The surface this nanobody covers is a patch of strands and neighbouring loops on a MaoC-like domain-containing protein from the Patescibacteria group. It mixes hydrophobic side chains with charges of both signs. All structures and binding changes described here come from computation, and none has been measured.

Target sequence: MKFEDINVGYETEPVLCSFSEEDIKAFAKLSGDQSPLHLDDGFARTKGYKGRLAHGLLVASKFSYLVGMVIPGKDSLYLSQNLNFHRPILAGEKFKVKGTVVSKSESTKIVEIKMEIFDSEGRVAVEGRALVKII

Starting nanobody: QVQLQESGGGLVQPGGSLRLSCAASGRISSNYAMSWFRQAPGKEREFVATALWSKSLTFYADSVQGRFTVSRDNAKNTVYLQMNSLKPEDTAVYYCAIRDLYSPADDYKYWGQGTQVTVSS

Predicted structure:
Amino acid sequence: MKFEDINVGYETEPVLCSFSEEDIKAFAKLSGDQSPLHLDDGFARTKGYKGRLAHGLLVASKFSYLVGMVIPGKDSLYLSQNLNFHRPILAGEKFKVKGTVVSKSESTKIVEIKMEIFDSEGRVAVEGRALVKII
Amino acid sequence: QVQLQESGGGLVQPGGSLRLSCAASGRISSNYAMSWFRQAPGKEREFVATALWSKSLTFYADSVQGRFTVSRDNAKNTVYLQMNSLKPEDTAVYYCAIRDLYSPADDYKYWGQGTQVTVSS
Repeated sequence: MKFEDINVGYETEPVLCSFSEEDIKAFAKLSGDQSPLHLDDGFARTKGYKGRLAHGLLVASKFSYLVGMVIPGKDSLYLSQNLNFHRPILAGEKFKVKGTVVSKSESTKIVEIKMEIFDSEGRVAVEGRALVKII
Repeated sequence: QVQLQESGGGLVQPGGSLRLSCAASGRISSNYAMSWFRQAPGKEREFVATALWSKSLTFYADSVQGRFTVSRDNAKNTVYLQMNSLKPEDTAVYYCAIRDLYSPADDYKYWGQGTQVTVSS
């Protein structure tokens, strides 16, 4: 999207996502985070979960998809992101990702985007804000 | 304080349809979601569907996906559950509930008293 076409209050269409056990194993290898909470259903159940959990940062990686592919898209520089993790996402659990433009600066061409991930029941699992420059 | 009242339950044959309503009295925060749950005799209460109060987002349990539709009317403080292609397995007391979207706890702040749905030939 061009900077001029981005309006405060714009909301992205929700994106339906999930991570398989194979995706989680790949991220564990890539990141080095091999915690059994992410790799062993039995261990996760001893901690009160229904099964293994996706890594919080793997789930949050869908915010990179929003910035790079949806808003503002390919002509952007990702400057910052804060994250709050409210609830886990299970392996195979469907979740939705959504962004909302909360401010824009004409002088810097920077857009502030509120980003939210909703779990399969509509609870907020991850939320945060990004600053993104249109280049 | 919010009070919730479900209505629209009844007896219906398999393949039939029902529309449930959940009317709220009191103020509903923009950060709330209204959810439907159901409980069959001898079973645990299970999630059915959610509509966010201030956003156009809906969520469904796999067992009802494609058959049930949740919607809302903010002017009437009401959420609806349109239930199509009903099966005997859908027989339960249906409850509506409200929760804060951002709560880390599995806390539903307000619950209705329930409405019975019976799917039987």

Residues are numbered sequentially along each chain, without an antibody numbering scheme. At the start, the binder's CDR2 loop lies over the target's Pro14, Lys96 and Phe118, while CDR3 reaches the target's His86, Arg87, Arg123 and Val124. Each round alters the working design, the best so far, and is compared with it.

What does Y102K+P104S do in CDR3?

Prediction: Computed binding goes down sharply. The binder's Tyr102 hydrogen-bonds to the target's His86, Lys114 and Glu116 and rests against Val124 and Glu127, while binder Pro104 only grazes the target. The variant cannot be placed reliably. Losing the well-connected tyrosine is the likelier cause, though the changes come together.

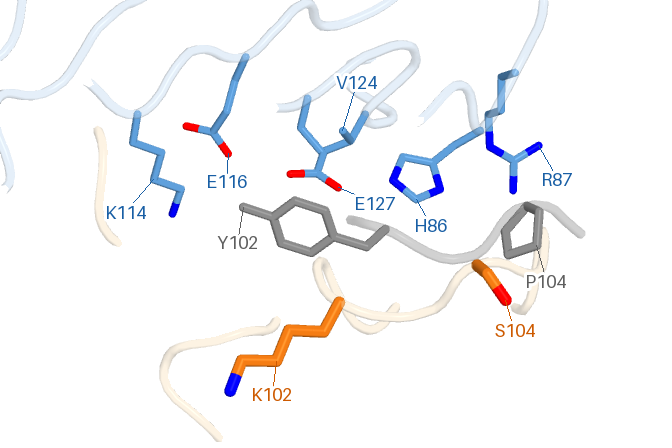
Y102K+P104S near target His86, Arg87, Lys114 and Glu116, with old side chains gray, new ones orange and target residues blue. These views use one predicted model apiece and draw its polar contacts as dashes; the description keeps to bonds found in a majority of the models.

Can methionine stand in for a CDR2 phenylalanine, with F59M?

Prediction: Computed binding holds about level, and the working design stays. The binder's Phe59 lies against the target's Lys96, Phe118, Glu121 and Gly122. Methionine keeps Lys96 and Glu121 and trades the others for Ser120. Elsewhere, binder Thr50 loses its hydrogen bond to the Glu121 backbone, while binder Leu57 reaches target Lys96 and binder Asp62 pairs with target Lys94. These shifts may cancel out.

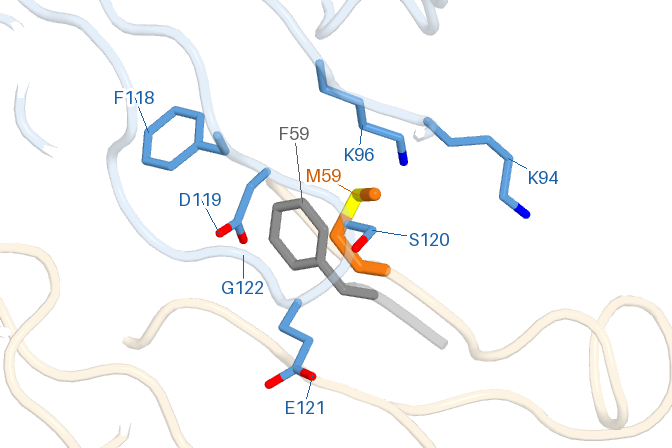
F59M among target Lys96, Phe118, Ser120 and Glu121.

What about isoleucine there, with F59I?

Prediction: This is a large predicted loss, with no dependable binding arrangement. Isoleucine is hydrophobic too, but it is shorter and branches next to the backbone. It probably cannot lie along the target's Lys96 and Glu121 as a flat ring or flexible methionine can.

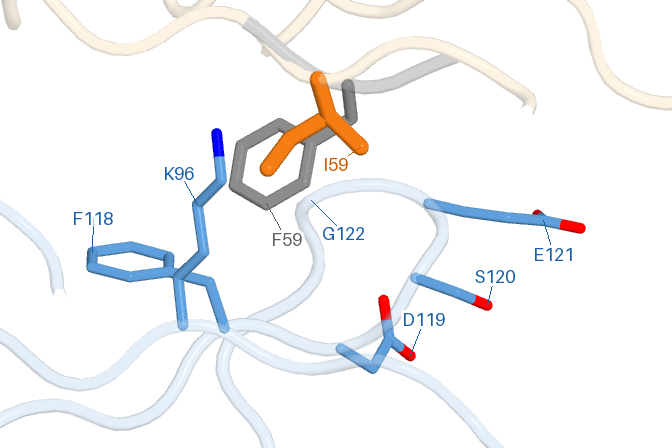
F59I beside target Lys96, Phe118 and Glu121.

How does T58Y+A105S fare, with a change in each loop?

Prediction: Predicted affinity rises, and both changes enter the working design. The binder's Tyr58 keeps the backbone hydrogen bond that threonine made to target Lys96. Binder Ala105 only brushed target Arg87, whereas serine hydrogen-bonds to it through the backbone. That bond may help, but neither change is tested alone.

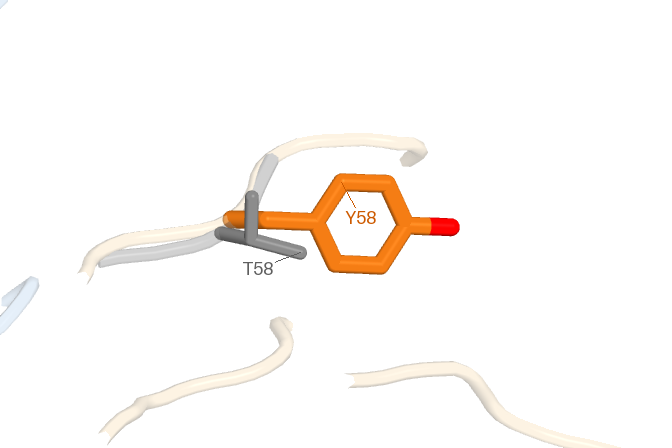
T58Y, with no target residue near enough to be drawn.

What follows from S103A+D106F?

Prediction: The variant underperforms badly in silico and finds no convincing position on the target. The binder's Ser103 had little contact, but its Asp106 formed a salt bridge with target Arg87. Phenylalanine cannot pair with that positive charge, which plausibly accounts for part of the drop.

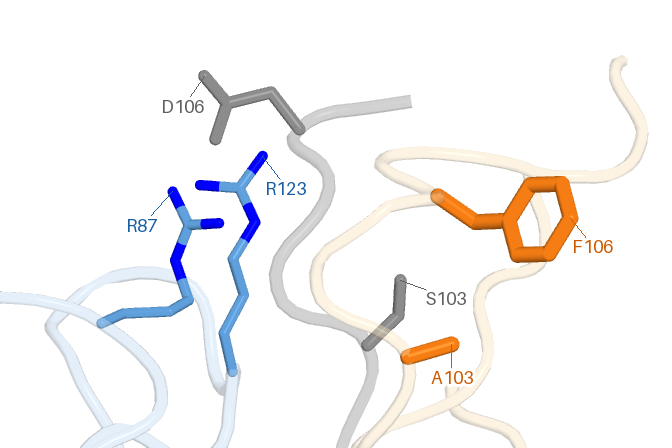
S103A+D106F laid onto the earlier design's pose, beside target Arg87 and Arg123.

How does CDR2 respond to L52D+F59N?

Prediction: Computed binding falls steeply, and the modelled complex becomes uncertain. The binder's Leu52 and Phe59 both rested on target Phe118. A charged aspartate and a small polar asparagine are likely poor covers for an aromatic ring, although their separate effects are unknown.

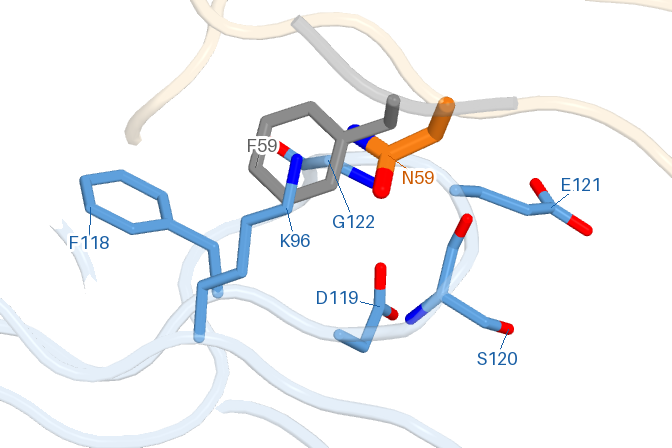
F59N near target Lys96, Phe118 and Glu121.

What happens with a larger side chain in CDR3, S103Y?

Prediction: Predicted affinity falls. The binder's serine skimmed target Arg87, and tyrosine finds no lasting partner. Binder Phe59 picks up target Ser120 and binder Asp62 pairs with target Lys94, but binder Tyr102 loses its backbone hydrogen bond to target His86. The extra bulk may unsettle that neighbour.

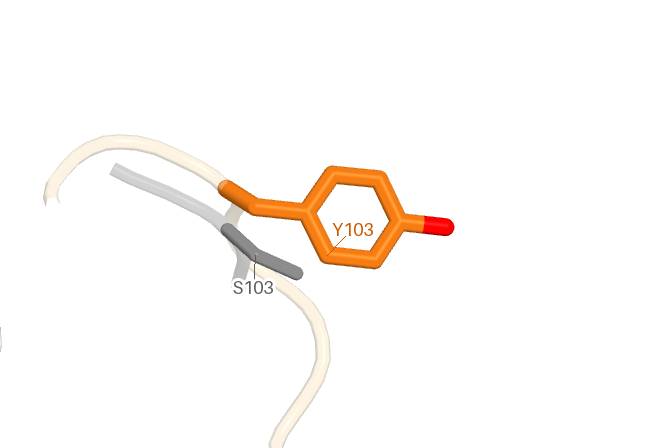
S103Y, with no target residue within drawing range.

Where does L57I+Y102T lead?

Prediction: It brings a large predicted loss and no trustworthy placement. The binder's Leu57 sat against target Pro14 and Phe118, and isoleucine changes the shape offered to them. Threonine lacks the reach of binder Tyr102 toward target Lys114 and Glu116. Either change could be responsible.

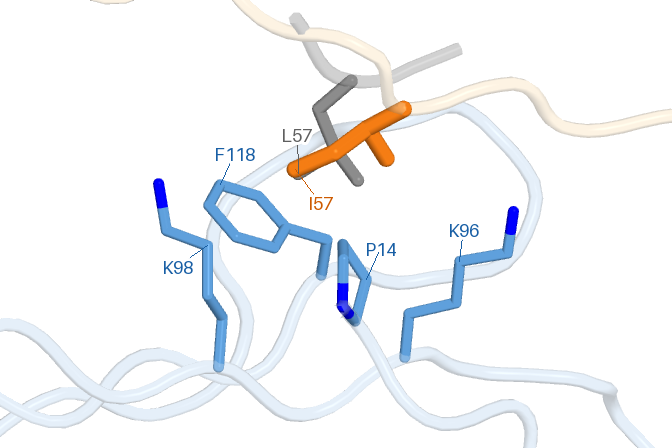
L57I near target Pro14, Lys96, Lys98 and Phe118.

What does P104S do by itself?

Prediction: Computed binding is essentially unchanged, so proline stays. In the working design, binder Pro104 makes a backbone hydrogen bond to target Arg87. Serine keeps it and adds a bond to the backbone of target His86, without evident benefit. This points to Y102K as the trouble in the first round, though the background now differs.

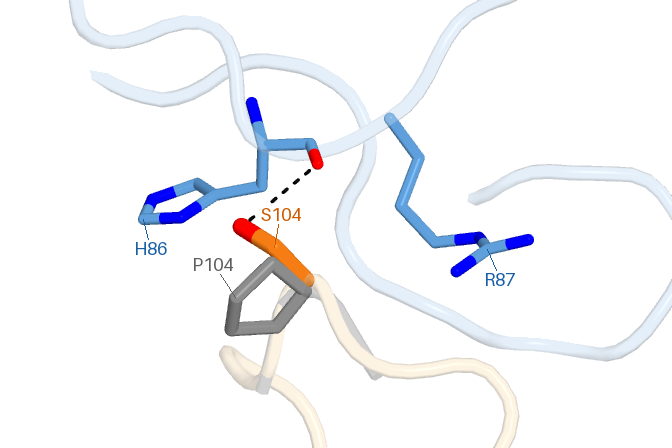
P104S beside target His86 and Arg87.

How does an added negative charge, Y108D, play out?

Prediction: The variant outperforms in silico and becomes the working design. The binder's Tyr108 only brushed target Glu121 and Arg123, and aspartate makes no persistent contact, so the contacts do not explain the gain. A longer-range attraction to the target's arginines is one possibility.

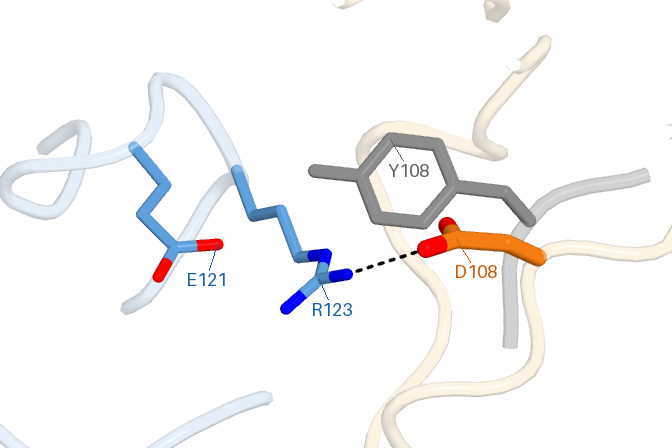
Y108D with target Glu121 and Arg123.

What is the effect of K55G in CDR2?

Prediction: Computed binding goes down. The binder's Lys55 forms a salt bridge with target Glu11 at this stage, and glycine has no side chain to reach the target. The lost contact is a likely cause, and a floppier loop could add to it.

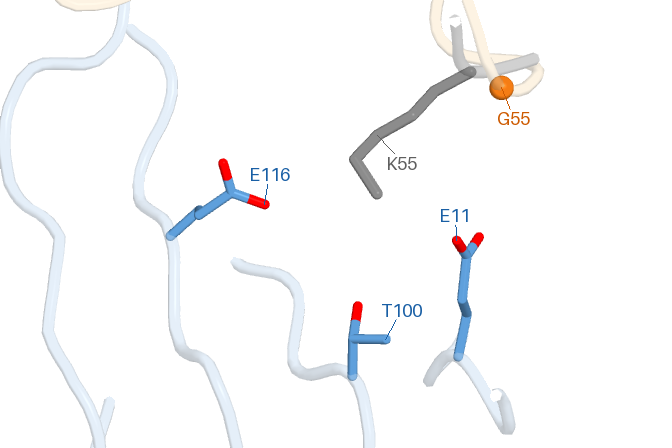
K55G near target Glu11, Thr100 and Glu116.

What comes of L57G+Y102V?

Prediction: Predicted affinity falls a long way, and the binder has no well-defined position. Glycine removes the binder side chain covering target Pro14 and Phe118. Valine offers neither tyrosine's broad ring for target Val124 and Glu127 nor a hydroxyl for Glu116. The blame cannot be divided between them.

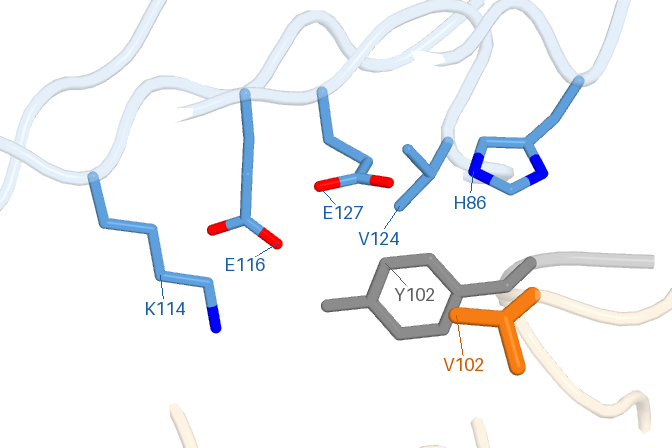
Y102V laid onto the earlier design's pose, among target His86, Lys114, Glu116, Val124 and Glu127.

And a single change at that leucine, L57S?

Prediction: The predicted loss is large. Where the binder's leucine nestled against target Pro14 and Phe118, serine makes only glancing contact with Pro14 and Lys98. With the change isolated, this hydrophobic contact looks important in its own right.

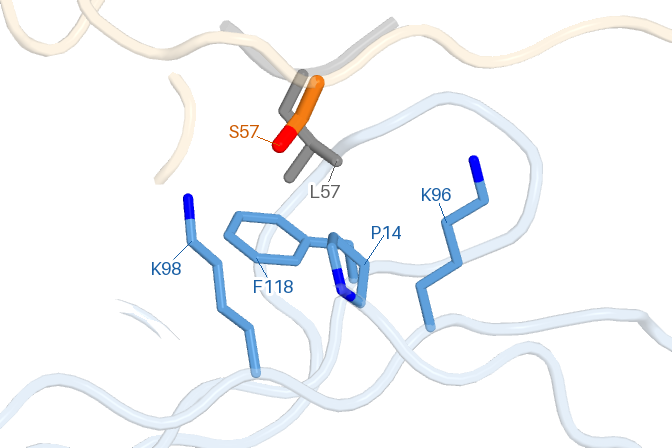
L57S near target Pro14, Lys98 and Phe118.

Does side-chain branching matter in CDR3, with L101I?

Prediction: Computed binding goes up, and the change is carried forward. The binder's Leu101 held target Val124 through a hydrogen bond between backbones. Isoleucine keeps that bond and also presses against the valine, while binder Tyr102 regains its hydrogen bond to target Lys114. Branching near the backbone favors extended conformations, which may suit this pairing.

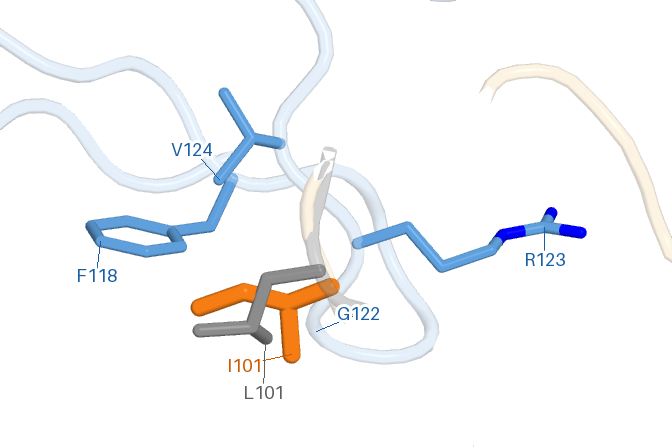
L101I beside target Phe118, Gly122, Arg123 and Val124.

What does an aromatic ring do in CDR2, with L52F?

Prediction: The variant underperforms in silico. Phenylalanine keeps the binder leucine's contact with target Phe118 and adds Gly122, but binder Tyr102 loses its backbone hydrogen bond to target His86. The larger ring may nudge the binder out of alignment.

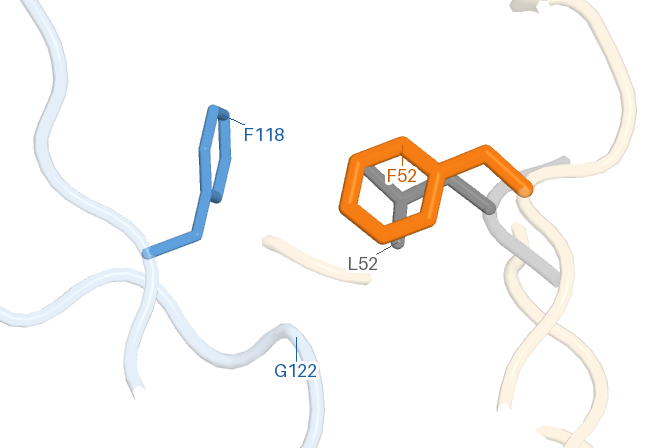
L52F against target Phe118 and Gly122.

How does D106W fare opposite the target's arginines?

Prediction: Predicted affinity falls. The binder's Asp106 forms salt bridges with target Arg87 and Arg123, whereas tryptophan only grazes Arg87. Binder Tyr102 also loses its bond to target Lys114. Aromatic rings can stack with arginine, but both this result and the earlier variant containing D106F suggest that a negative charge serves better here.

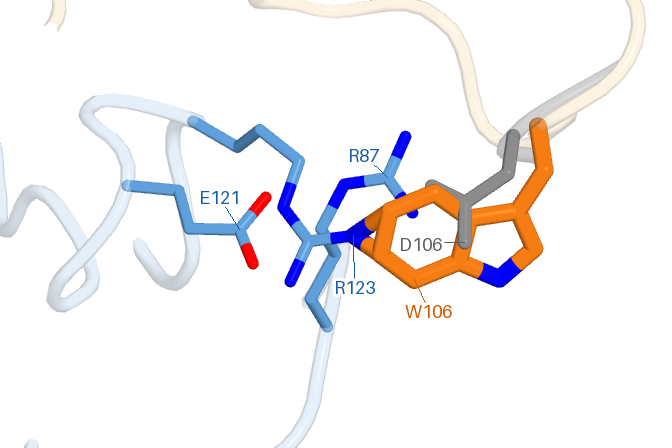
D106W near target Arg87, Glu121 and Arg123.

The best design overall carries T58Y+L101I+A105S+Y108D. Its computed binding is far better than that of the start, and its interface is predicted with confidence.

Final nanobody: QVQLQESGGGLVQPGGSLRLSCAASGRISSNYAMSWFRQAPGKEREFVATALWSKSLYFYADSVQGRFTVSRDNAKNTVYLQMNSLKPEDTAVYYCAIRDIYSPSDDDKYWGQGTQVTVSS

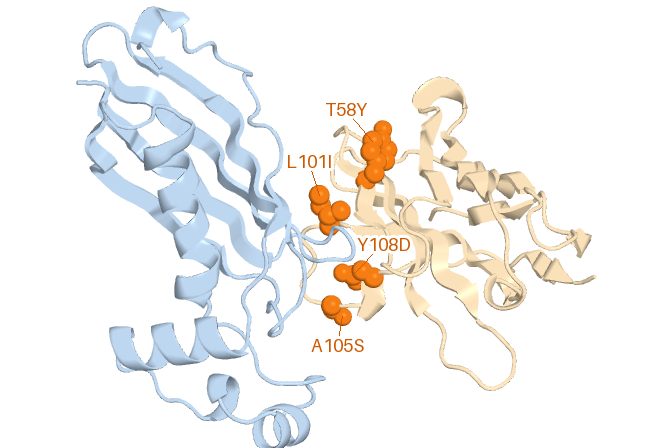
The final complex, with the target pale blue, the binder pale orange and side chains that differ from the start as orange spheres.

The predictions favor a binder that covers the target's Phe118 and Pro14 with well-fitted hydrophobic side chains. That means leucine at binder positions 52 and 57, and phenylalanine or methionine at 59. Lysine is preferred to glycine at binder position 55, where it meets target Glu11 or, in the final model, Phe118.

In CDR3, the predictions favor isoleucine at 101 against target Val124, and tyrosine at 102 to link target His86, Lys114 and Glu116. Every variant replacing that tyrosine fares far worse, though each carries a second change. Aspartate is favored at 106, facing target Arg87 and Arg123. Aspartate at 108 and the pairing of Tyr58 with Ser105 also help in the models, for less certain reasons, and position 104 accepts proline or serine.

The predictions argue against small polar residues over the hydrophobic patch, isoleucine at binder position 59, and bulky aromatics at 52, 103 or 106.